Tuning a nanobody against a DUF5615 protein

The starting design is a 117-residue nanobody that sits across helices and loops of its target, a DUF5615 domain-containing protein from the Terrabacteria group. Every structure and outcome here is a computer prediction, not a measurement.

Target sequence: MSRPLLLDEMLSQRIAGQLGERGHDVRCVVTESTLLALPDDQLLAEATRHGRALVTLNIKDFARLDTQYRADGRSHAGIVFVSTKAFPQDSRFVGAVVGALDKLLHEPDRLGPDLVLFLQR

Starting nanobody: QLQLVESGGGLVQAGGSLRLSCTASGSTLAMGWFRQGPGKEREFVAYINLIKGRTYYADSVKGRFTISRDNAKNTLYLQMNSLKSEDTAVYYCAADPQPLAGFGDVWGKGTRVTVSS

The predicted pose of the binder on its target:
Amino acid sequence: MSRPLLLDEMLSQRIAGQLGERGHDVRCVVTESTLLALPDDQLLAEATRHGRALVTLNIKDFARLDTQYRADGRSHAGIVFVSTKAFPQDSRFVGAVVGALDKLLHEPDRLGPDLVLFLQR
Amino acid sequence: QLQLVESGGGLVQAGGSLRLSCTASGSTLAMGWFRQGPGKEREFVAYINLIKGRTYYADSVKGRFTISRDNAKNTLYLQMNSLKSEDTAVYYCAADPQPLAGFGDVWGKGTRVTVSS
Repeated sequence: MSRPLLLDEMLSQRIAGQLGERGHDVRCVVTESTLLALPDDQLLAEATRHGRALVTLNIKDFARLDTQYRADGRSHAGIVFVSTKAFPQDSRFVGAVVGALDKLLHEPDRLGPDLVLFLQR
Repeated sequence: QLQLVESGGGLVQAGGSLRLSCTASGSTLAMGWFRQGPGKEREFVAYINLIKGRTYYADSVKGRFTISRDNAKNTLYLQMNSLKSEDTAVYYCAADPQPLAGFGDVWGKGTRVTVSS
């Protein structure tokens, strides 16, 4: 059983759907108005409450939150950064991110509490 | 019943500026701009979460384009500066889009921008 994910609003329902077809538990912010309304700290807390690693293109703000969590002795369920340098914003974006996340989710111990990583192609 | 009407397109020289407008007939949670160049697929340009004000931009337009909203006029703007010939496209406004997937529930008819070199 792979770690459940929460995708930020830039990562579409198509990504969640294709990962779901592969047996992963993935929710996305873009289709849930209550999650779409949450400030970053509350979004990370919500993901954490449900054991979901957060997948986001918003590297700056969530790297800052990770630093704050460490300073405060708080824990989160993992963060995966998607860099547009590694994943260009073209017609292959969805497929590339699905493939990379599927690969990551089959690698035990790469993702979990307090782990932060950049998604690799 | 939500309707989107774009305006502000036209012919502009490279290096110039242009502001696109999109008037919405009702409320949305997010809005975005997309574009389709000649012989190309429709691509993401800019997105705004209207609840918390968070914006996102395609790498090709970062630093040159600014998405914004006038709540009083229920109007979405795209300020386009330092225009390049590659920016030539029909620009579409979208309500509640799923950025980077090219989907939205409601689209405008588009407004054409031509950047001459």

Numbering runs sequentially along each chain, not by an antibody scheme. The binder's Phe44, Tyr47, Tyr56, Pro99 and Leu100 gather around target Met10, while its Lys52 and Arg54 pair with the target's acidic Glu9 and Asp40. Each mutant is made from the best binder so far, the working design, and compared with it.

L29N and Q98H change Leu29, which rests on target Ser33 and Leu36, and Gln98, which touches target Ser12 and Val30 and hydrogen-bonds to the Gln13 backbone. Would they be expected to raise or lower binding? Lower it sharply, most likely. The mutant has no reliable pose, and neither edit can be singled out.

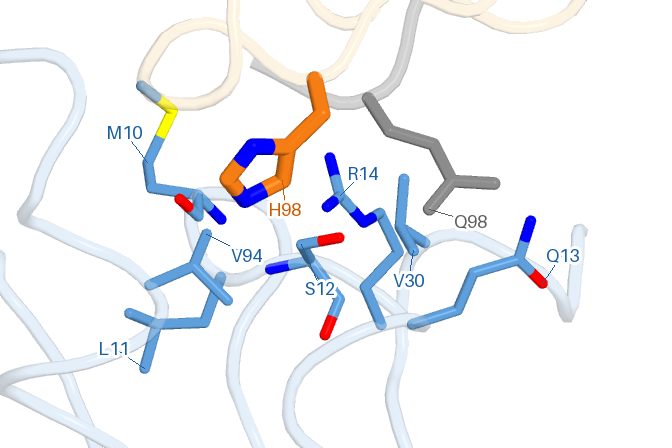
Q98H near target Ser12, Gln13 and Val30, with the old side chain gray, the new one orange and the target blue. These views use one predicted model apiece and draw its polar contacts as dashes; a bond that most other predictions lack is treated as absent in the text.

R54V and Q98L put hydrocarbon side chains where Arg54 pairs with target Asp40 and Gln98 bonds to target Gln13. Is that bad news? Yes, predicted binding suffers badly, and the binder's placement is uncertain. Neither replacement can make those polar links, which may be why.

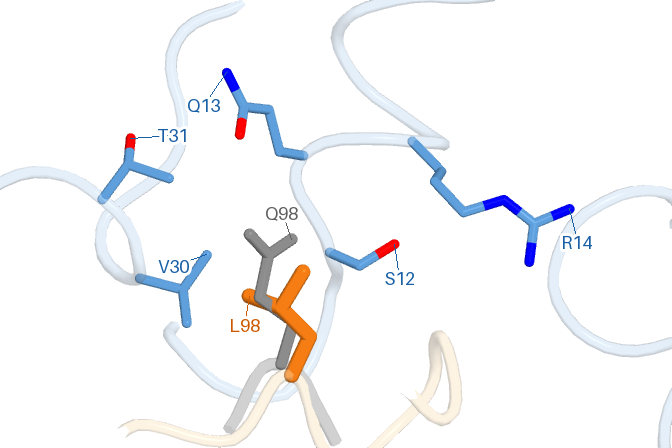
Q98L laid onto the earlier pose, near target Ser12, Gln13 and Val30.

Tyr47 lies against target Glu9 and Met10, and Phe103 against target Arg14. What happens to affinity with Y47V and F103V? It is predicted to fall steeply, with no dependable pose. Valines may be too short to replace one or both rings.

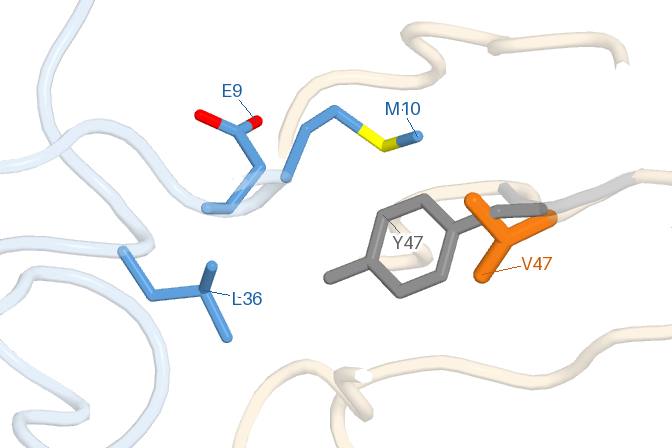
Y47V laid onto the earlier pose, near target Glu9 and Met10.

K52L replaces a lysine that forms a salt bridge with target Glu9 and a hydrogen bond to the Leu38 backbone. Is this mutant predicted to be the better binder? Yes, and it becomes the working design. Leu52 settles against target Ala37 and Pro39, binder Ile51 reaches target Leu36, and binder Arg54 picks up Glu9. Leucine probably suits this small nonpolar patch, while the arginine covers the lost charge pairing.

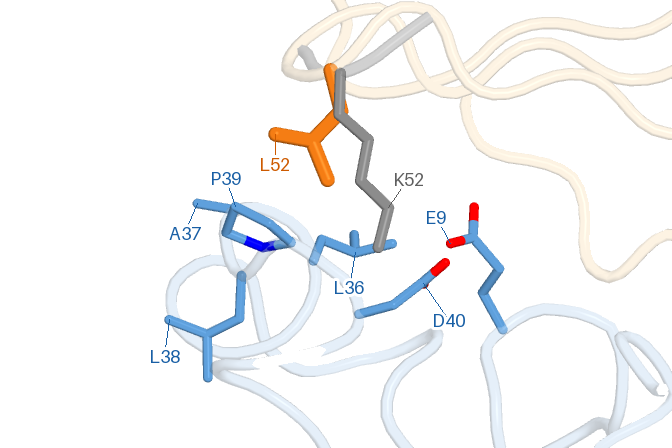
K52L beside target Glu9, Ala37, Leu38 and Pro39.

R54H and F103H place histidines where Arg54 now bridges target Glu9 and Asp40 and Phe103 meets target Arg14. Is this a stronger binder? No, it is predicted to be far weaker, with no trustworthy placement. Histidine, shorter and mostly uncharged, may be a poor partner for two acids, though either edit could be responsible.

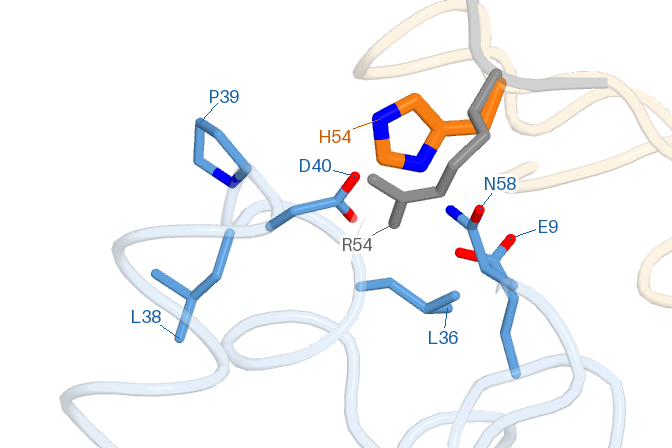
R54H laid onto the earlier pose, near target Glu9 and Asp40.

Leu100 nestles among target Met10, Gln89 and Phe93, while Phe103 leans on target Arg14. Should L100V with F103A raise or lower binding? Lower it greatly, the model says. Val100 keeps Phe93 but trades Met10 and Gln89 for target Ser12, and Ala103 makes no lasting contact. Binder Leu52 also loses target Pro39, and binder Asp59 its backbone bond to Gln89. The smaller side chains may underfill the interface.

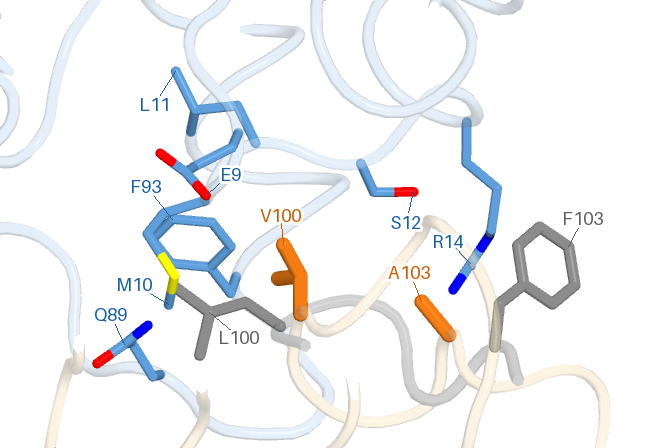
L100V and F103A near target Met10, Arg14, Gln89 and Phe93.

Pro97 only grazes target Val30, as Ala101 does target Ser12, Arg14 and Val94. Are P97W and A101Y bad news for binding? Yes, computed binding drops a long way, and no clear pose emerges. The large rings may crowd the site, or the loop may need proline's stiffness.

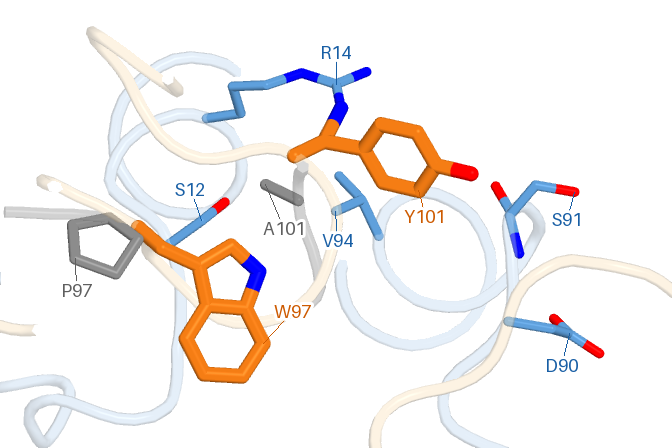
P97W and A101Y with target Ser12, Arg14 and Val94.

L100I reshapes the side chain touching target Met10, Gln89 and Phe93, and A101D puts an acid where alanine brushes target Ser12, Arg14 and Val94. What happens to affinity? It rises in the prediction, and both edits are kept. Ile100 holds the same partners, while Asp101 hydrogen-bonds to Ser12, forms a salt bridge with Arg14 and touches Val94. Binder Asn49 also meets target Glu9. The new polar links are a plausible cause, but neither edit is tested alone.

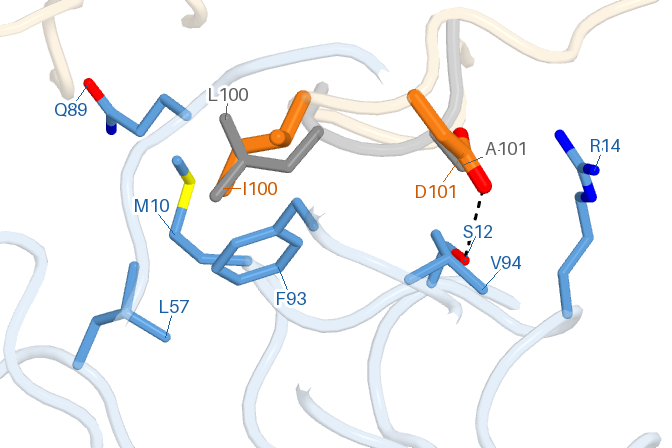
L100I and A101D among target Met10, Ser12, Arg14, Phe93 and Val94.

Leu29 rests on target Ser33 and Leu36, and Tyr47 now hydrogen-bonds to target Glu9. Is the mutant with L29I and Y47P predicted to bind better? No, far worse, and it cannot be placed with confidence. Proline removes the tyrosine's ring and hydroxyl and may distort the strand, although L29I could contribute too.

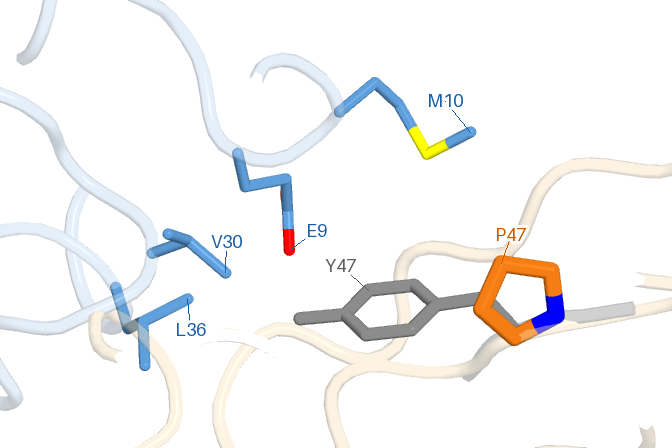
Y47P laid onto the earlier pose, near target Glu9 and Met10.

G102D changes a glycine with no stable target contact. Does it make a stronger binder? No, a much weaker one by prediction. Asp102 finds no steady partner either, while binder Asn49, Leu52 and Asp59 lose their respective links to target Glu9, Pro39 and Gln89. The effect looks indirect: the loop may need a backbone shape that glycine adopts most easily.

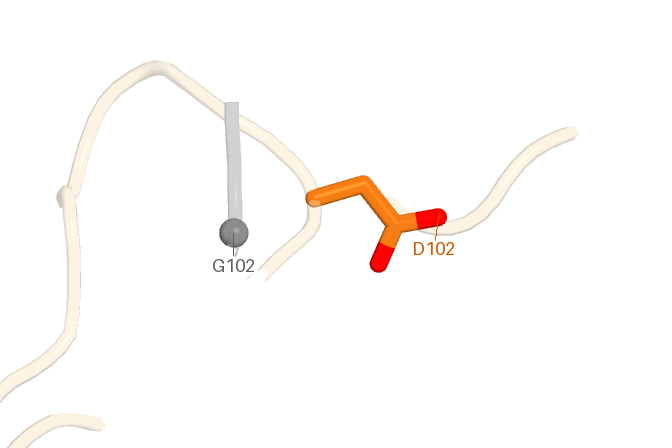
G102D, with no target residue close enough to draw.

Ile51 covers target Leu36 and Ala37, and Arg54 at this stage pairs with target Asp40 and Asp61. Would I51F and R54K be expected to raise or lower binding? Lower it, most likely. Phe51 keeps the same neighbors and Lys54 pairs with target Glu9 and Asp40, but binder Asn49 slips off Glu9 and binder Asp101 off target Val94. Keeping nonpolar character and charge seems insufficient when the shapes change.

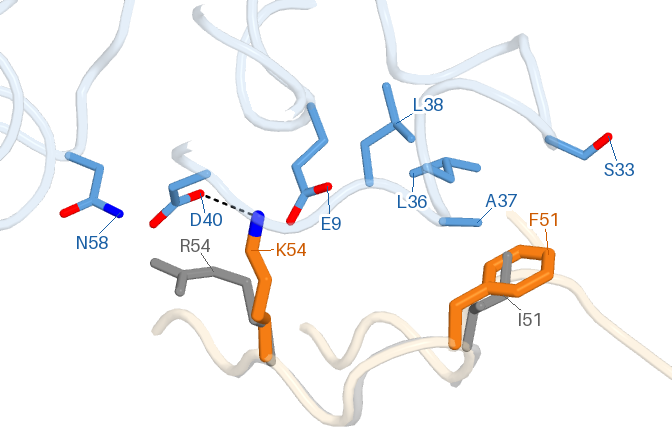
I51F and R54K near target Glu9, Leu36, Ala37 and Asp40.

Neither Ala30 nor, by now, Phe103 touches the target consistently. Are A30T and F103M bad news? No, good news: predicted binding rises, and both join the working design. Thr30 reaches target Leu36 and Met103 lies against target Arg14, though binder Asn49 loses its packing against target Glu9. Putting two idle positions to work may explain the gain, with each one's share unknown.

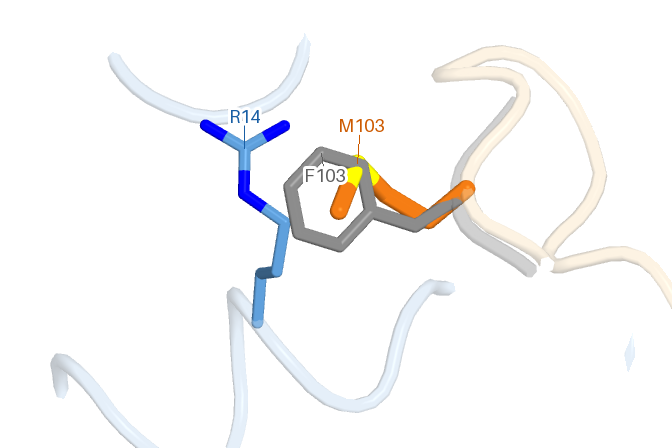
F103M beside target Arg14.

Gln98 sits against target Ser12, Gln13 and Val30, and Ile100 against target Met10, Gln89 and Phe93. What do Q98E and I100L do to affinity? Modelled affinity falls. Glu98 adds hydrogen bonds to Ser12 and Gln13, and Leu100 adds target Leu57, while binder Tyr56 loses its hydrogen bond to target Glu9. These mostly richer contacts do not readily explain the decline.

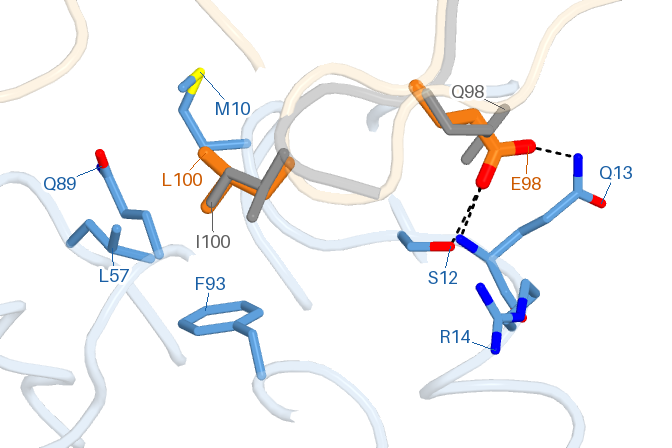
Q98E and I100L near target Met10, Ser12, Gln13 and Leu57.

T30I swaps the threonine touching target Leu36 for a larger, nonpolar residue. Is this predicted to be the better binder? No, it comes out far worse. Ile30 touches target Val30 as well as Leu36, and binder Tyr47 gains a hydrogen bond to the target's Glu9 backbone, but binder Leu52 leaves target Pro39. The extra bulk may nudge the binder out of position.

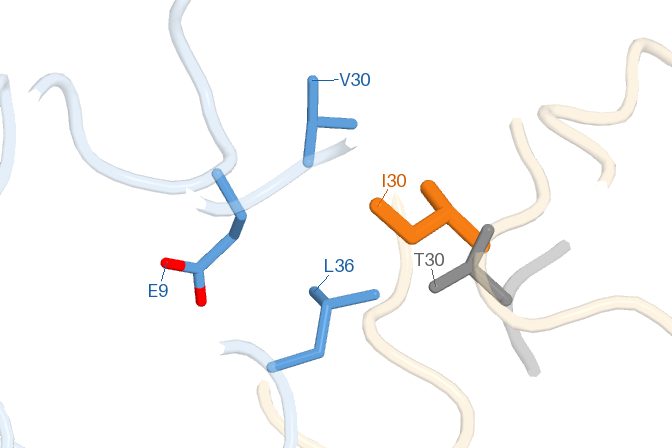
T30I beside target Val30 and Leu36.

Tyr56 hydrogen-bonds to target Glu9 and touches Met10, while Gln98 holds the target's Gln13 backbone. Do Y56V and Q98M give a stronger binder? No, predicted binding is far weaker. Val56 retains only Met10, and Met98 merely skims target Val30. Binder Asp59 loses its bond to target Gln89, and binder Asp101 its salt bridge to target Arg14. The missing polar groups probably helped align the interface.

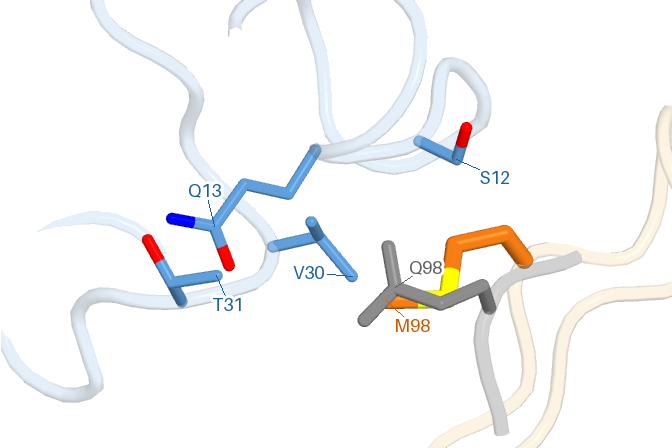
Q98M near target Ser12, Gln13 and Val30.

L52F puts a ring where leucine meets target Ala37 and Pro39. Should binding go up or down? Far down, according to the model. Phe52 keeps both neighbors and adds target Leu38, so the contacts alone give no explanation. Perhaps a rigid ring fits this patch less comfortably than leucine.

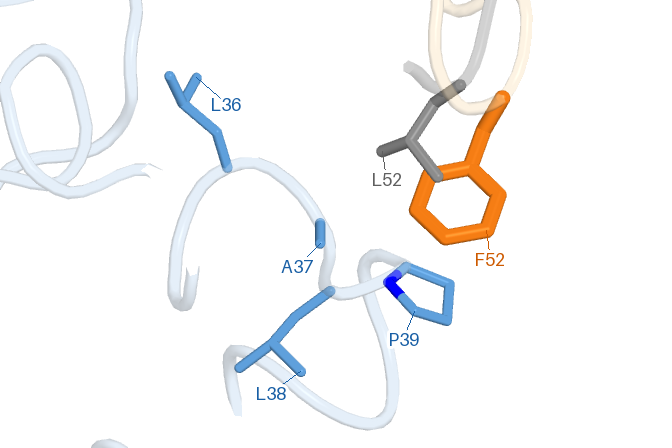
L52F beside target Ala37, Leu38 and Pro39.

The best design overall carries A30T, K52L, L100I, A101D and F103M. It is predicted to bind far better than the start, with a confidently modelled interface.

Final sequence: QLQLVESGGGLVQAGGSLRLSCTASGSTLTMGWFRQGPGKEREFVAYINLILGRTYYADSVKGRFTISRDNAKNTLYLQMNSLKSEDTAVYYCAADPQPIDGMGDVWGKGTRVTVSS

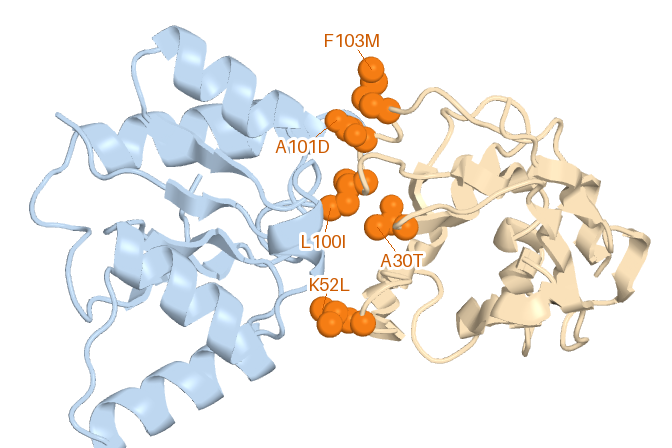
The final complex, with the target pale blue, the binder pale orange and the changed side chains as orange spheres.

The predictions favor a binder that surrounds target Met10 with Phe44, Tyr56, Pro99 and Ile100, and covers the target's Leu36, Ala37 and Pro39 with modestly sized Leu29, Thr30, Ile51 and Leu52. Around that packing, they favor matched polar groups: Arg54 for target Glu9 and Asp40, Asn49 and Tyr56 hydrogen-bonding to Glu9 with Tyr47 alongside, and neutral Gln98 on the target's Gln13 backbone. Target Arg14 is met by acidic Asp101 and flexible Met103.

They disfavor isoleucine at binder position 30, phenylalanine at 52 and aspartate in place of Gly102. Every mutant that replaces binder Tyr47, Arg54 or Gln98 is also predicted to bind worse, though always alongside a second edit, so those residues are sensible ones to keep.